The target is an XRE family transcriptional regulator from Actinomycetes, possibly a single domain of it.

Target sequence: MARAHISEARKLAKHVKGESAAYGTLFGQGNADIHACAVELEIGEPGKAAREGSELVIPKQVAPPRASHHWQDTARAWLMAGQPSKALDALAVARKITPQYTRLHPGVLETLRGIAVTERRKTDSLSNFAGWVGMKL

Starting minibinder sequence: SEERREKIREEYAEIMEEFLEEVQEIGEEAQERIEESGGDEEEIEEIEEEAMEKVWEADEEAWEEKDEVLERHR

Computed backbone of the complex, before any changes:
Amino acid sequence: MARAHISEARKLAKHVKGESAAYGTLFGQGNADIHACAVELEIGEPGKAAREGSELVIPKQVAPPRASHHWQDTARAWLMAGQPSKALDALAVARKITPQYTRLHPGVLETLRGIAVTERRKTDSLSNFAGWVGMKL
Amino acid sequence: SEERREKIREEYAEIMEEFLEEVQEIGEEAQERIEESGGDEEEIEEIEEEAMEKVWEADEEAWEEKDEVLERHR
């Protein structure tokens, strides 16, 4: 039943397409999709949030800090799902979208620390990202 | 708990329904203005940019409501 509420929100976004809805879809669908992933993560479904979040194509109409935050959330979801290399990949996407926003975000530092613990050893990519944000591993 | 998760999802669906209704209104207003513009490319770009900013503001309000939902169910 809970999945039905999120599915209903997505269906409502699609129904808006039927009339002058092209501009509504253009301006709101990406934000609605990001919200759906964020809800799944906050209610304890990190595997679903990570998979759906990684597959999401975020249109240019979504504000860059919002898009970057989505990839930070997806990284946290991958880490919670036990996939630290995928978590690091998602952080790299966030970094590419908004480098300074990502570099300064406390949640990024927390996610990077969790990746380091989970991987047990420091890979080159992890060490390079940690150095970029100023974190000592 | 699963009961907590279900309540959160239900309240989020209400927030998203309101967000999408507002976005629909923004899109309809923008389309009306675009039709009135007579196809002027610079005017259309301004209308679309203004509509986008309104969507971004509505999106920020939806996120604030989401945070309130999470706080109520802590």

All structures and binding outcomes here are computed predictions, and none comes from an experiment.

## Trial 1

Q: Is Glu17→Asp in the binder a gain, a loss or neutral for predicted binding?

A: Neutral. Neither acid makes steady contact with the target from this spot on the first helix, so the shorter side chain probably has little to lose. The starting design remains the current lead.

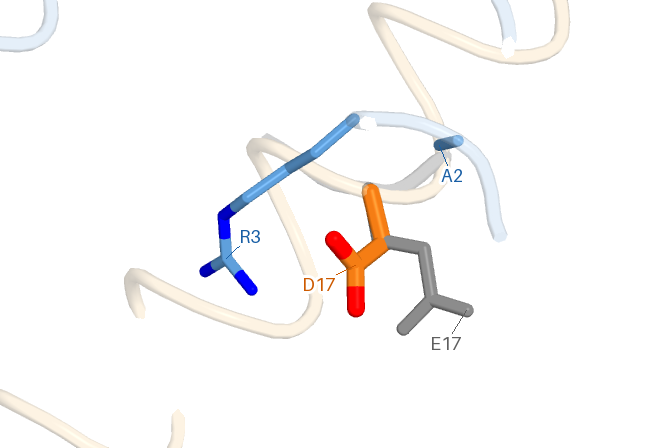
Glu17→Asp with target Ala2 and Arg3, the old binder overlaid on the new pose (old side chain gray, new orange, target residues blue). Only one of the repeated predictions is pictured each time, with dashes for its possible hydrogen bonds; the text counts only contacts that most of the models share.

## Trial 2

Q: Evaluate Phe19→Leu, Glu48→Ile, Ala62→Leu and Leu70→Arg together: better binder, worse or equivalent?

A: Worse, as predicted. In the current lead, Phe19 rests on target Gly28 and Asn31, Glu48 on target Tyr23 and Leu70 on target Glu42, while Ala62 grazes target His35. The variant has no reliable pose, so the loss cannot be traced to one change.

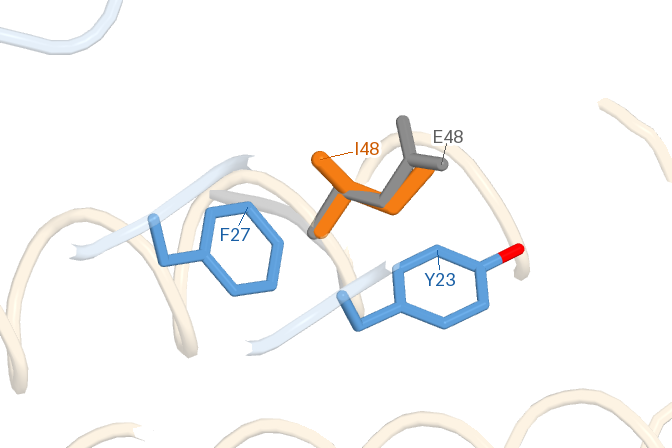
Glu48→Ile overlaid on the earlier pose, with target Tyr23 and Phe27.

## Trial 3

Q: How does Glu28→Gln compare with the current lead in predicted affinity?

A: It matches closely. Glu28 only brushes target Ser20; the uncharged Gln has no steady contact, and the pose shifts. The charge seems to add little, and the change is not kept.

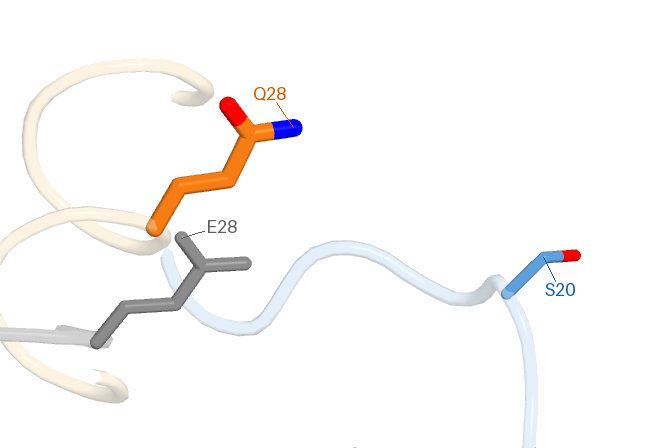
Glu28→Gln with target Ser20.

## Trial 4

Q: Would Ile8→Leu, Ala13→Leu, Leu20→Ile and Glu48→Asn disrupt binding?

A: Yes, predicted binding weakens. Beforehand, Ile8 lies against target Ile43, Ala13 against target His5 and Glu48 against target Tyr23, with Leu20 just reaching target Ala9 and Ala32. No dependable pose emerges afterward, leaving the cause open.

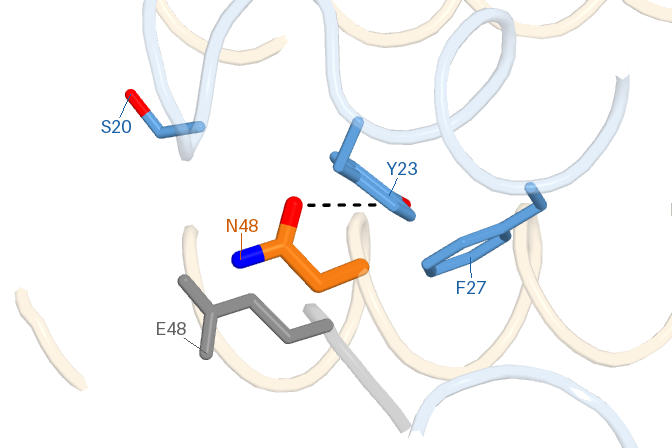
Glu48→Asn with target Ser20, Tyr23 and Phe27.

## Trial 5

Q: Is binding better after Gly27→Ala, Glu28→Asp, Ala30→Met and Glu48→Tyr, or not?

A: Yes, it is predicted to be far better. On the first helix, Gly27 had only grazed the target and Ala30 had no steady contact; now Ala27 and Met30 both press against target Tyr23 and Phe27. Asp28 hydrogen-bonds to target Ser20. On the second helix, position 48 leaves target Tyr23, and its new ring meets target Leu12 and Phe27, with a hydrogen bond to target Gln61.

The pose shifts, adding a hydrogen bond from binder Gln24 to the backbone of target Ser20 and a salt bridge from binder Glu41 to target Arg10. Fuller nonpolar covering of the target's aromatic rings plausibly helps, though no single change can take the credit. All four enter the current lead.

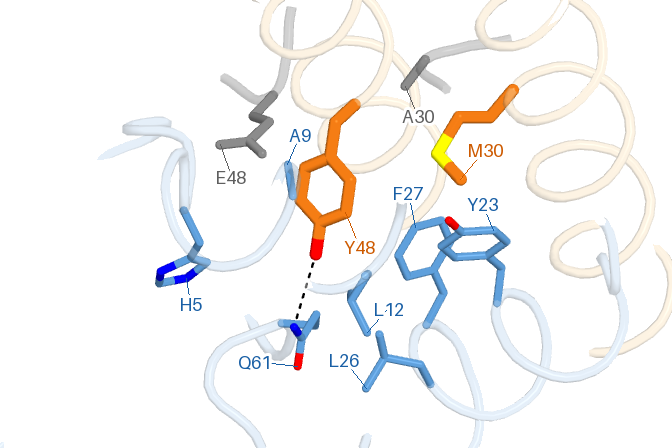
Glu48→Tyr and Ala30→Met with target residues including Leu12, Tyr23, Phe27 and Gln61.

## Trial 6

Q: Label Met16→Asn as gain, loss or neutral.

A: A predicted loss. Met16, on the first helix, covers target Ala32 and His35, while the shorter, polar Asn reaches only Ala32. Binder Tyr48 also loses its hydrogen bond to target Gln61. New hydrogen bonds from binder Gln31 and Lys66 apparently cannot compensate.

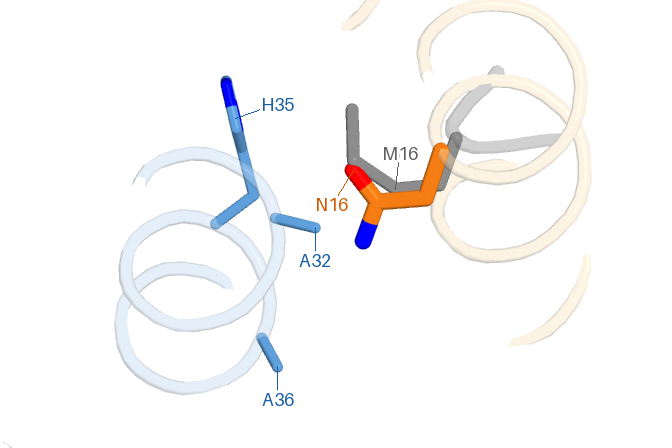
Met16→Asn with target Ala32, His35 and Ala36.

## Trial 7

Q: Do Tyr12→Gln, Val23→Trp, Tyr48→Met and Asp59→Ser give a better, worse or equivalent binder?

A: A far worse one, by prediction. The changes remove the rings that meet target Val39 (Tyr12) and target Leu12 and Phe27 (Tyr48), along with Asp59's salt bridge to target Arg66. Val23 sits against target Gly24, Phe27 and Gly28, where Trp may be too bulky. With no credible pose, these remain suspicions.

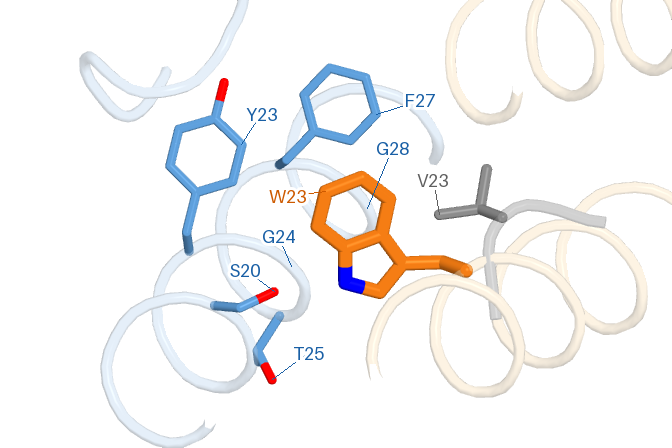
Val23→Trp with target residues including Gly24, Phe27 and Gly28.

## Trial 8

Q: How does the Trp63→Asp variant compare with the current lead?

A: It outperforms it in predicted affinity. Trp63, on the second helix, lies across target Ile34, His35, Ala38 and Arg66. Asp keeps contact only with His35 and Arg66, but forms a salt bridge with the arginine. Pairing with that positive charge seems worth more than the ring's broad coverage. This variant becomes the current lead.

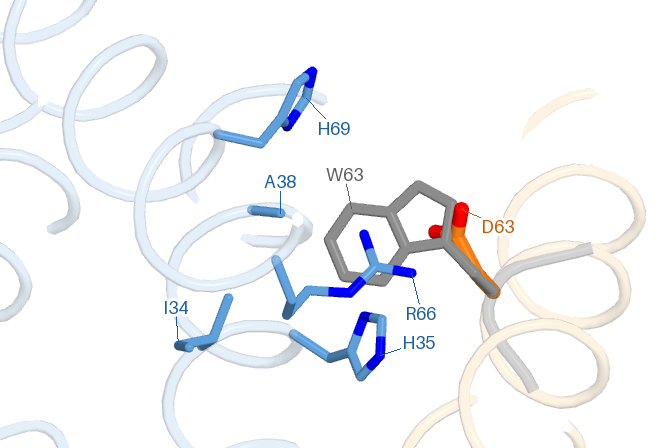
Trp63→Asp with target Ile34, His35, Ala38 and Arg66.

## Trial 9

Q: Would Tyr12→Trp, Glu41→Asp, Glu49→Asp and Asp59→Glu disrupt binding?

A: Yes, severely, in the prediction. In the current lead, Tyr12 hydrogen-bonds to the backbone of target Ala32 and Ala36, and Trp lacks its hydroxyl. Asp59 bonds to target His35 and Arg66, an arrangement that may depend on side-chain length. Glu41 now only skims target Arg10, and Glu49 has no steady partner. The variant cannot be placed reliably, so the culprit is unknown.

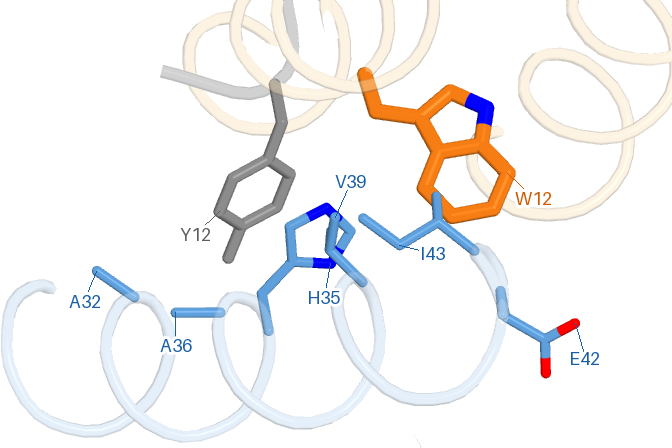
Tyr12→Trp with target residues including Ala32, His35, Ala36 and Val39.

## Trial 10

Q: Is binding better after Val23→Ala, Glu45→Lys, Asp63→Phe and Leu70→Lys?

A: No, it is predicted to be much worse. Ala23 loses target Phe27 and hardly reaches target Gly24 and Gly28. Phe63 still touches target His35 and Arg66 but cannot form the salt bridge. Position 45 moves from target Ala9 to Ile6, and Lys70 gains a salt bridge with target Glu42. The losses at 23 and 63 are plausible causes, though neither is isolated here.

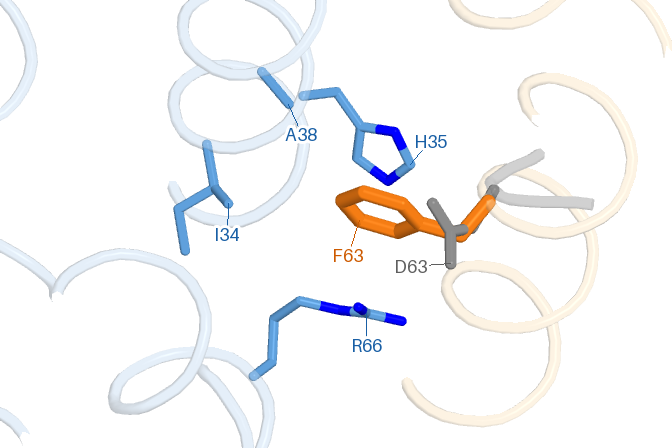
Asp63→Phe with target Ile34, His35, Ala38 and Arg66.

## Trial 11

Q: Gain, loss or neutral: Arg9→Tyr, Met30→Leu, Glu49→Arg and Lys66→Arg?

A: A large predicted loss. Tyr9 trades a salt bridge with target Glu40 for a hydrogen bond and adds contact with target Val39. Leu30 still meets target Tyr23 and Phe27, Arg49 has no steady contact, and binder Arg66 adds a hydrogen bond to target His35. The missing salt bridge may matter, but the contacts do not readily explain so large a drop.

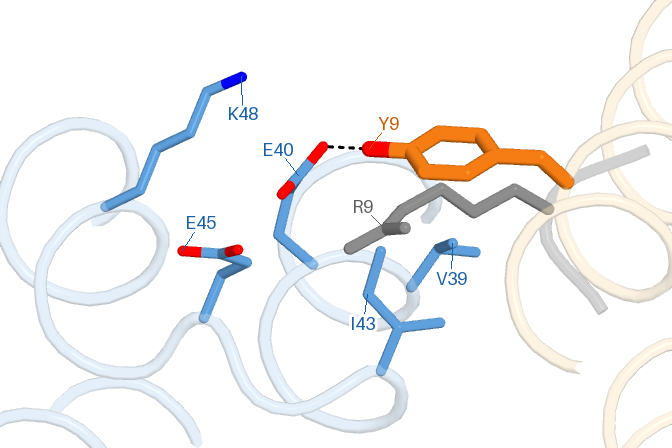
Arg9→Tyr with target residues including Val39, Glu40 and Ile43.

## Trial 12

Q: Evaluate Ala62→Met: better, worse or equivalent?

A: Equivalent in predicted binding. Ala62 has no steady contact, whereas Met reaches from the second helix to target His35. Binder Met16 loses its own contact with that histidine, so one contact may simply replace another. The current lead keeps Ala62.

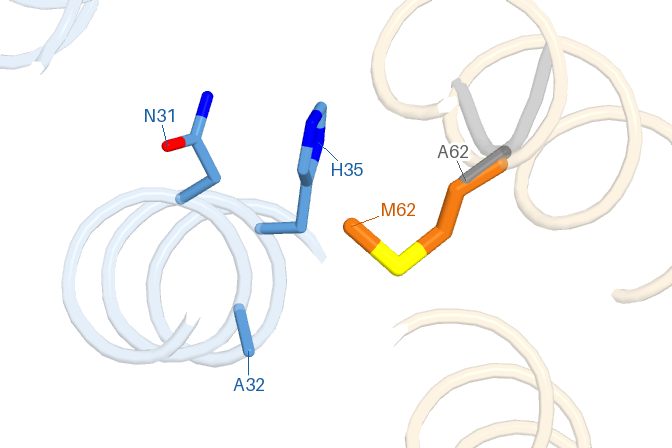
Ala62→Met with target Asn31, Ala32 and His35.

## Trial 13

Q: Where does Met52→Lys stand against the current lead?

A: Its predicted affinity falls far short. Met52, on the second helix, touches target Phe27 and Gln61; Lys retains only Phe27. A charged tip probably suits this nonpolar patch poorly, despite added contacts from binder Ala51 and Trp56.

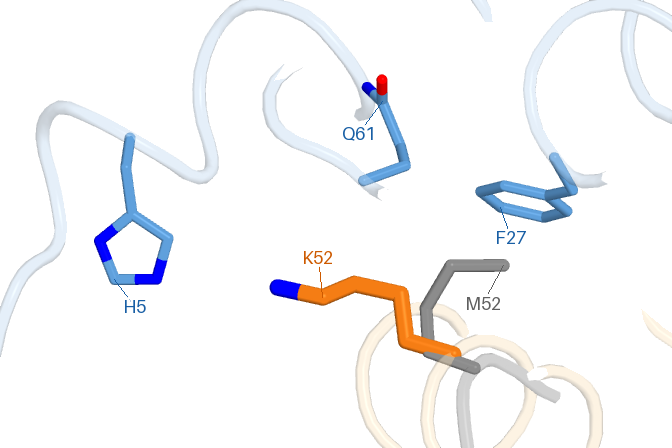
Met52→Lys with target His5, Phe27 and Gln61.

## Trial 14

Q: Would Tyr48→Lys disrupt binding?

A: Yes, predicted binding drops sharply. In the current lead, Tyr48 nestles among target His5, Glu8, Leu12 and Phe27. Lys holds none of these contacts, and nearby binder Met52 also loses target Phe27. Tested alone, this change suggests that the ring both fills the site and supports its neighbor's packing.

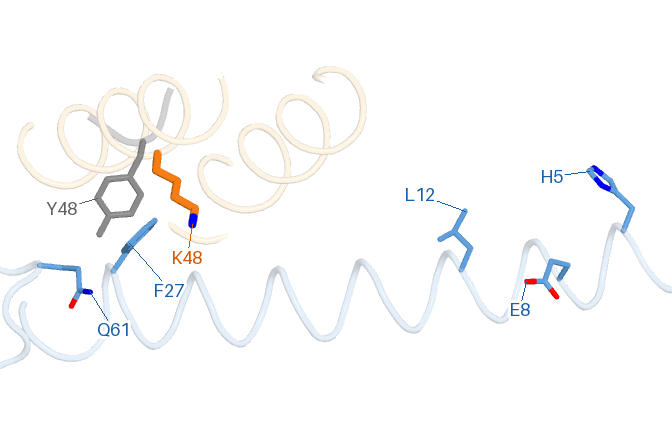
Tyr48→Lys with target residues including His5, Glu8, Leu12 and Phe27.

## Trial 15

Q: Is binding better after Ile44→Val, or not?

A: Not better; it is predicted to be about unchanged. Ile44, on the second helix, rests on target Ala13, and Val touches both target Ala9 and Ala13. Either branched nonpolar side chain appears adequate against these small residues. The current lead keeps Ile44.

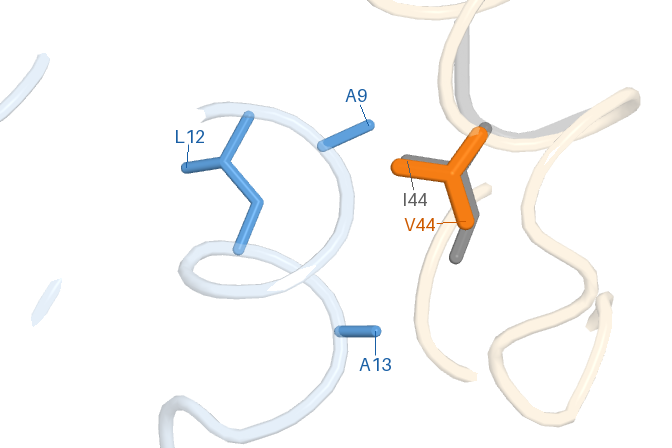
Ile44→Val with target Ala9, Leu12 and Ala13.

## Trial 16

Q: Label Arg9→Tyr, Leu20→Arg, Met30→Ile and Tyr48→Trp together as gain, loss or neutral.

A: A heavy predicted loss. Arg9's salt bridge to target Glu40 is removed, and a charge replaces Leu20 where it lies against target Gly28 and Ala32. Both Met30 and Tyr48, which flank target Phe27, change shape. Any of these could hurt, and there is no trustworthy pose to distinguish them.

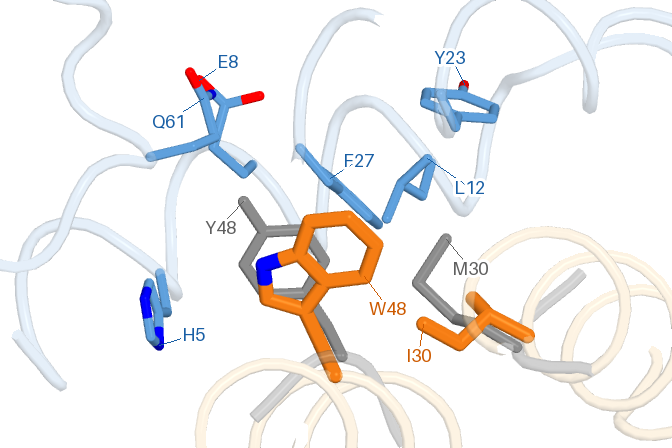
Tyr48→Trp and Met30→Ile overlaid on the earlier pose, with target residues including Leu12, Tyr23 and Phe27.

## Trial 17

Q: Is the binder better, worse or equivalent with Leu20→Met, Tyr48→Pro, Val55→Thr and Asp59→Trp?

A: Far worse, as modelled. Pro removes Tyr48's ring and may distort the second helix. Thr adds polarity where Val55 meets target Phe27, and Trp cannot reproduce Asp59's salt bridge to target Arg66. Met alters the side chain facing target Gly28 and Ala32. The pose is too uncertain to apportion blame.

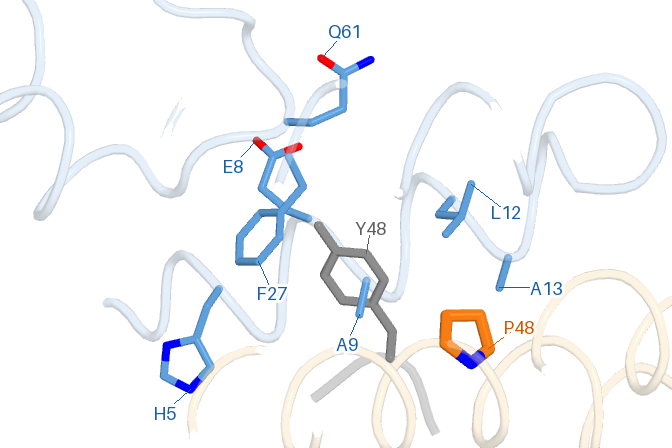
Tyr48→Pro with target residues including His5, Glu8, Leu12 and Phe27.

## Trial 18

Q: How does Glu41→Lys compare with the current lead in affinity?

A: It is predicted to fall far short. Glu41, on the second helix, makes only glancing contact with target Arg10, yet reversing its charge leaves no reliable pose. Repulsion between Lys and that arginine is a possible reason, although so faint a contact hardly accounts for the size of the loss.

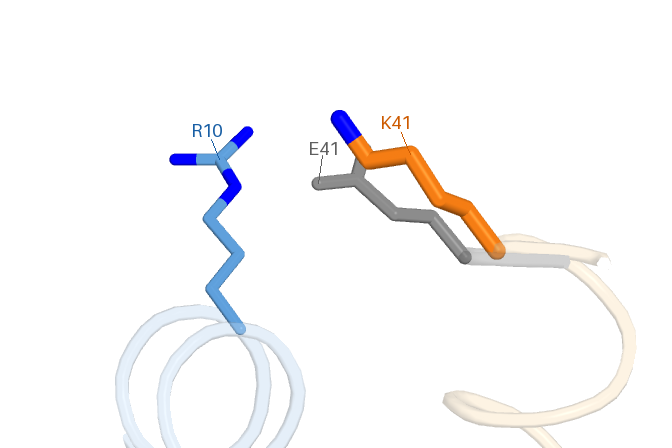
Glu41→Lys overlaid on the earlier pose, with target Arg10.

## What the predictions favor

The best design is the trial 8 variant, carrying Gly27→Ala, Glu28→Asp, Ala30→Met, Glu48→Tyr and Trp63→Asp. It is predicted to bind far better than the start, with a confidently modelled interface.

Final sequence: SEERREKIREEYAEIMEEFLEEVQEIADEMQERIEESGGDEEEIEEIYEEAMEKVWEADEEADEEKDEVLERHR

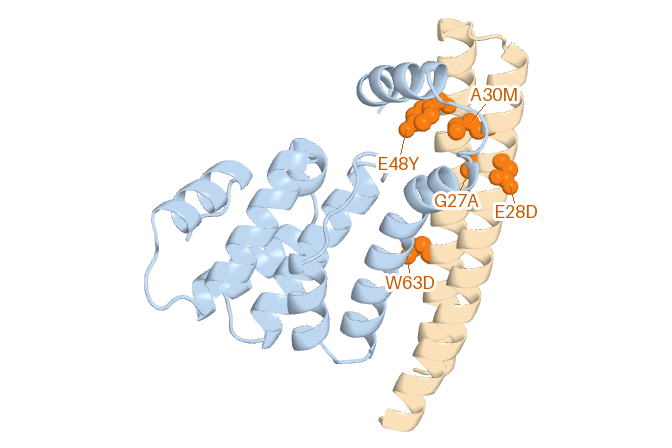
The final complex, with the target pale blue, the binder pale orange and side chains that differ from the start as orange spheres.

The predictions favor a nonpolar cluster around target Phe27 and Tyr23, supplied by binder Val23, Ala27, Met30, Tyr48, Met52 and Val55. Single changes support Tyr48 and Met52 most directly, along with Met16 against target Ala32 and His35. Nearby, binder Phe19 and Leu20 cover target Gly28.

They also favor acids at binder positions 59 and 63, facing target His35 and Arg66, with Asp preferred to Trp at 63. Binder Tyr12 bonds to the target's backbone and binder Arg9 pairs with target Glu40, though positions 9, 12 and 59 were changed only in groups.

Binder positions 17, 28, 44 and 62 appear tolerant of the substitutions tried. The changes to avoid, on these predictions, are lysine at 48 or 52, a short polar side chain at 16, and a positive charge at 41 near target Arg10.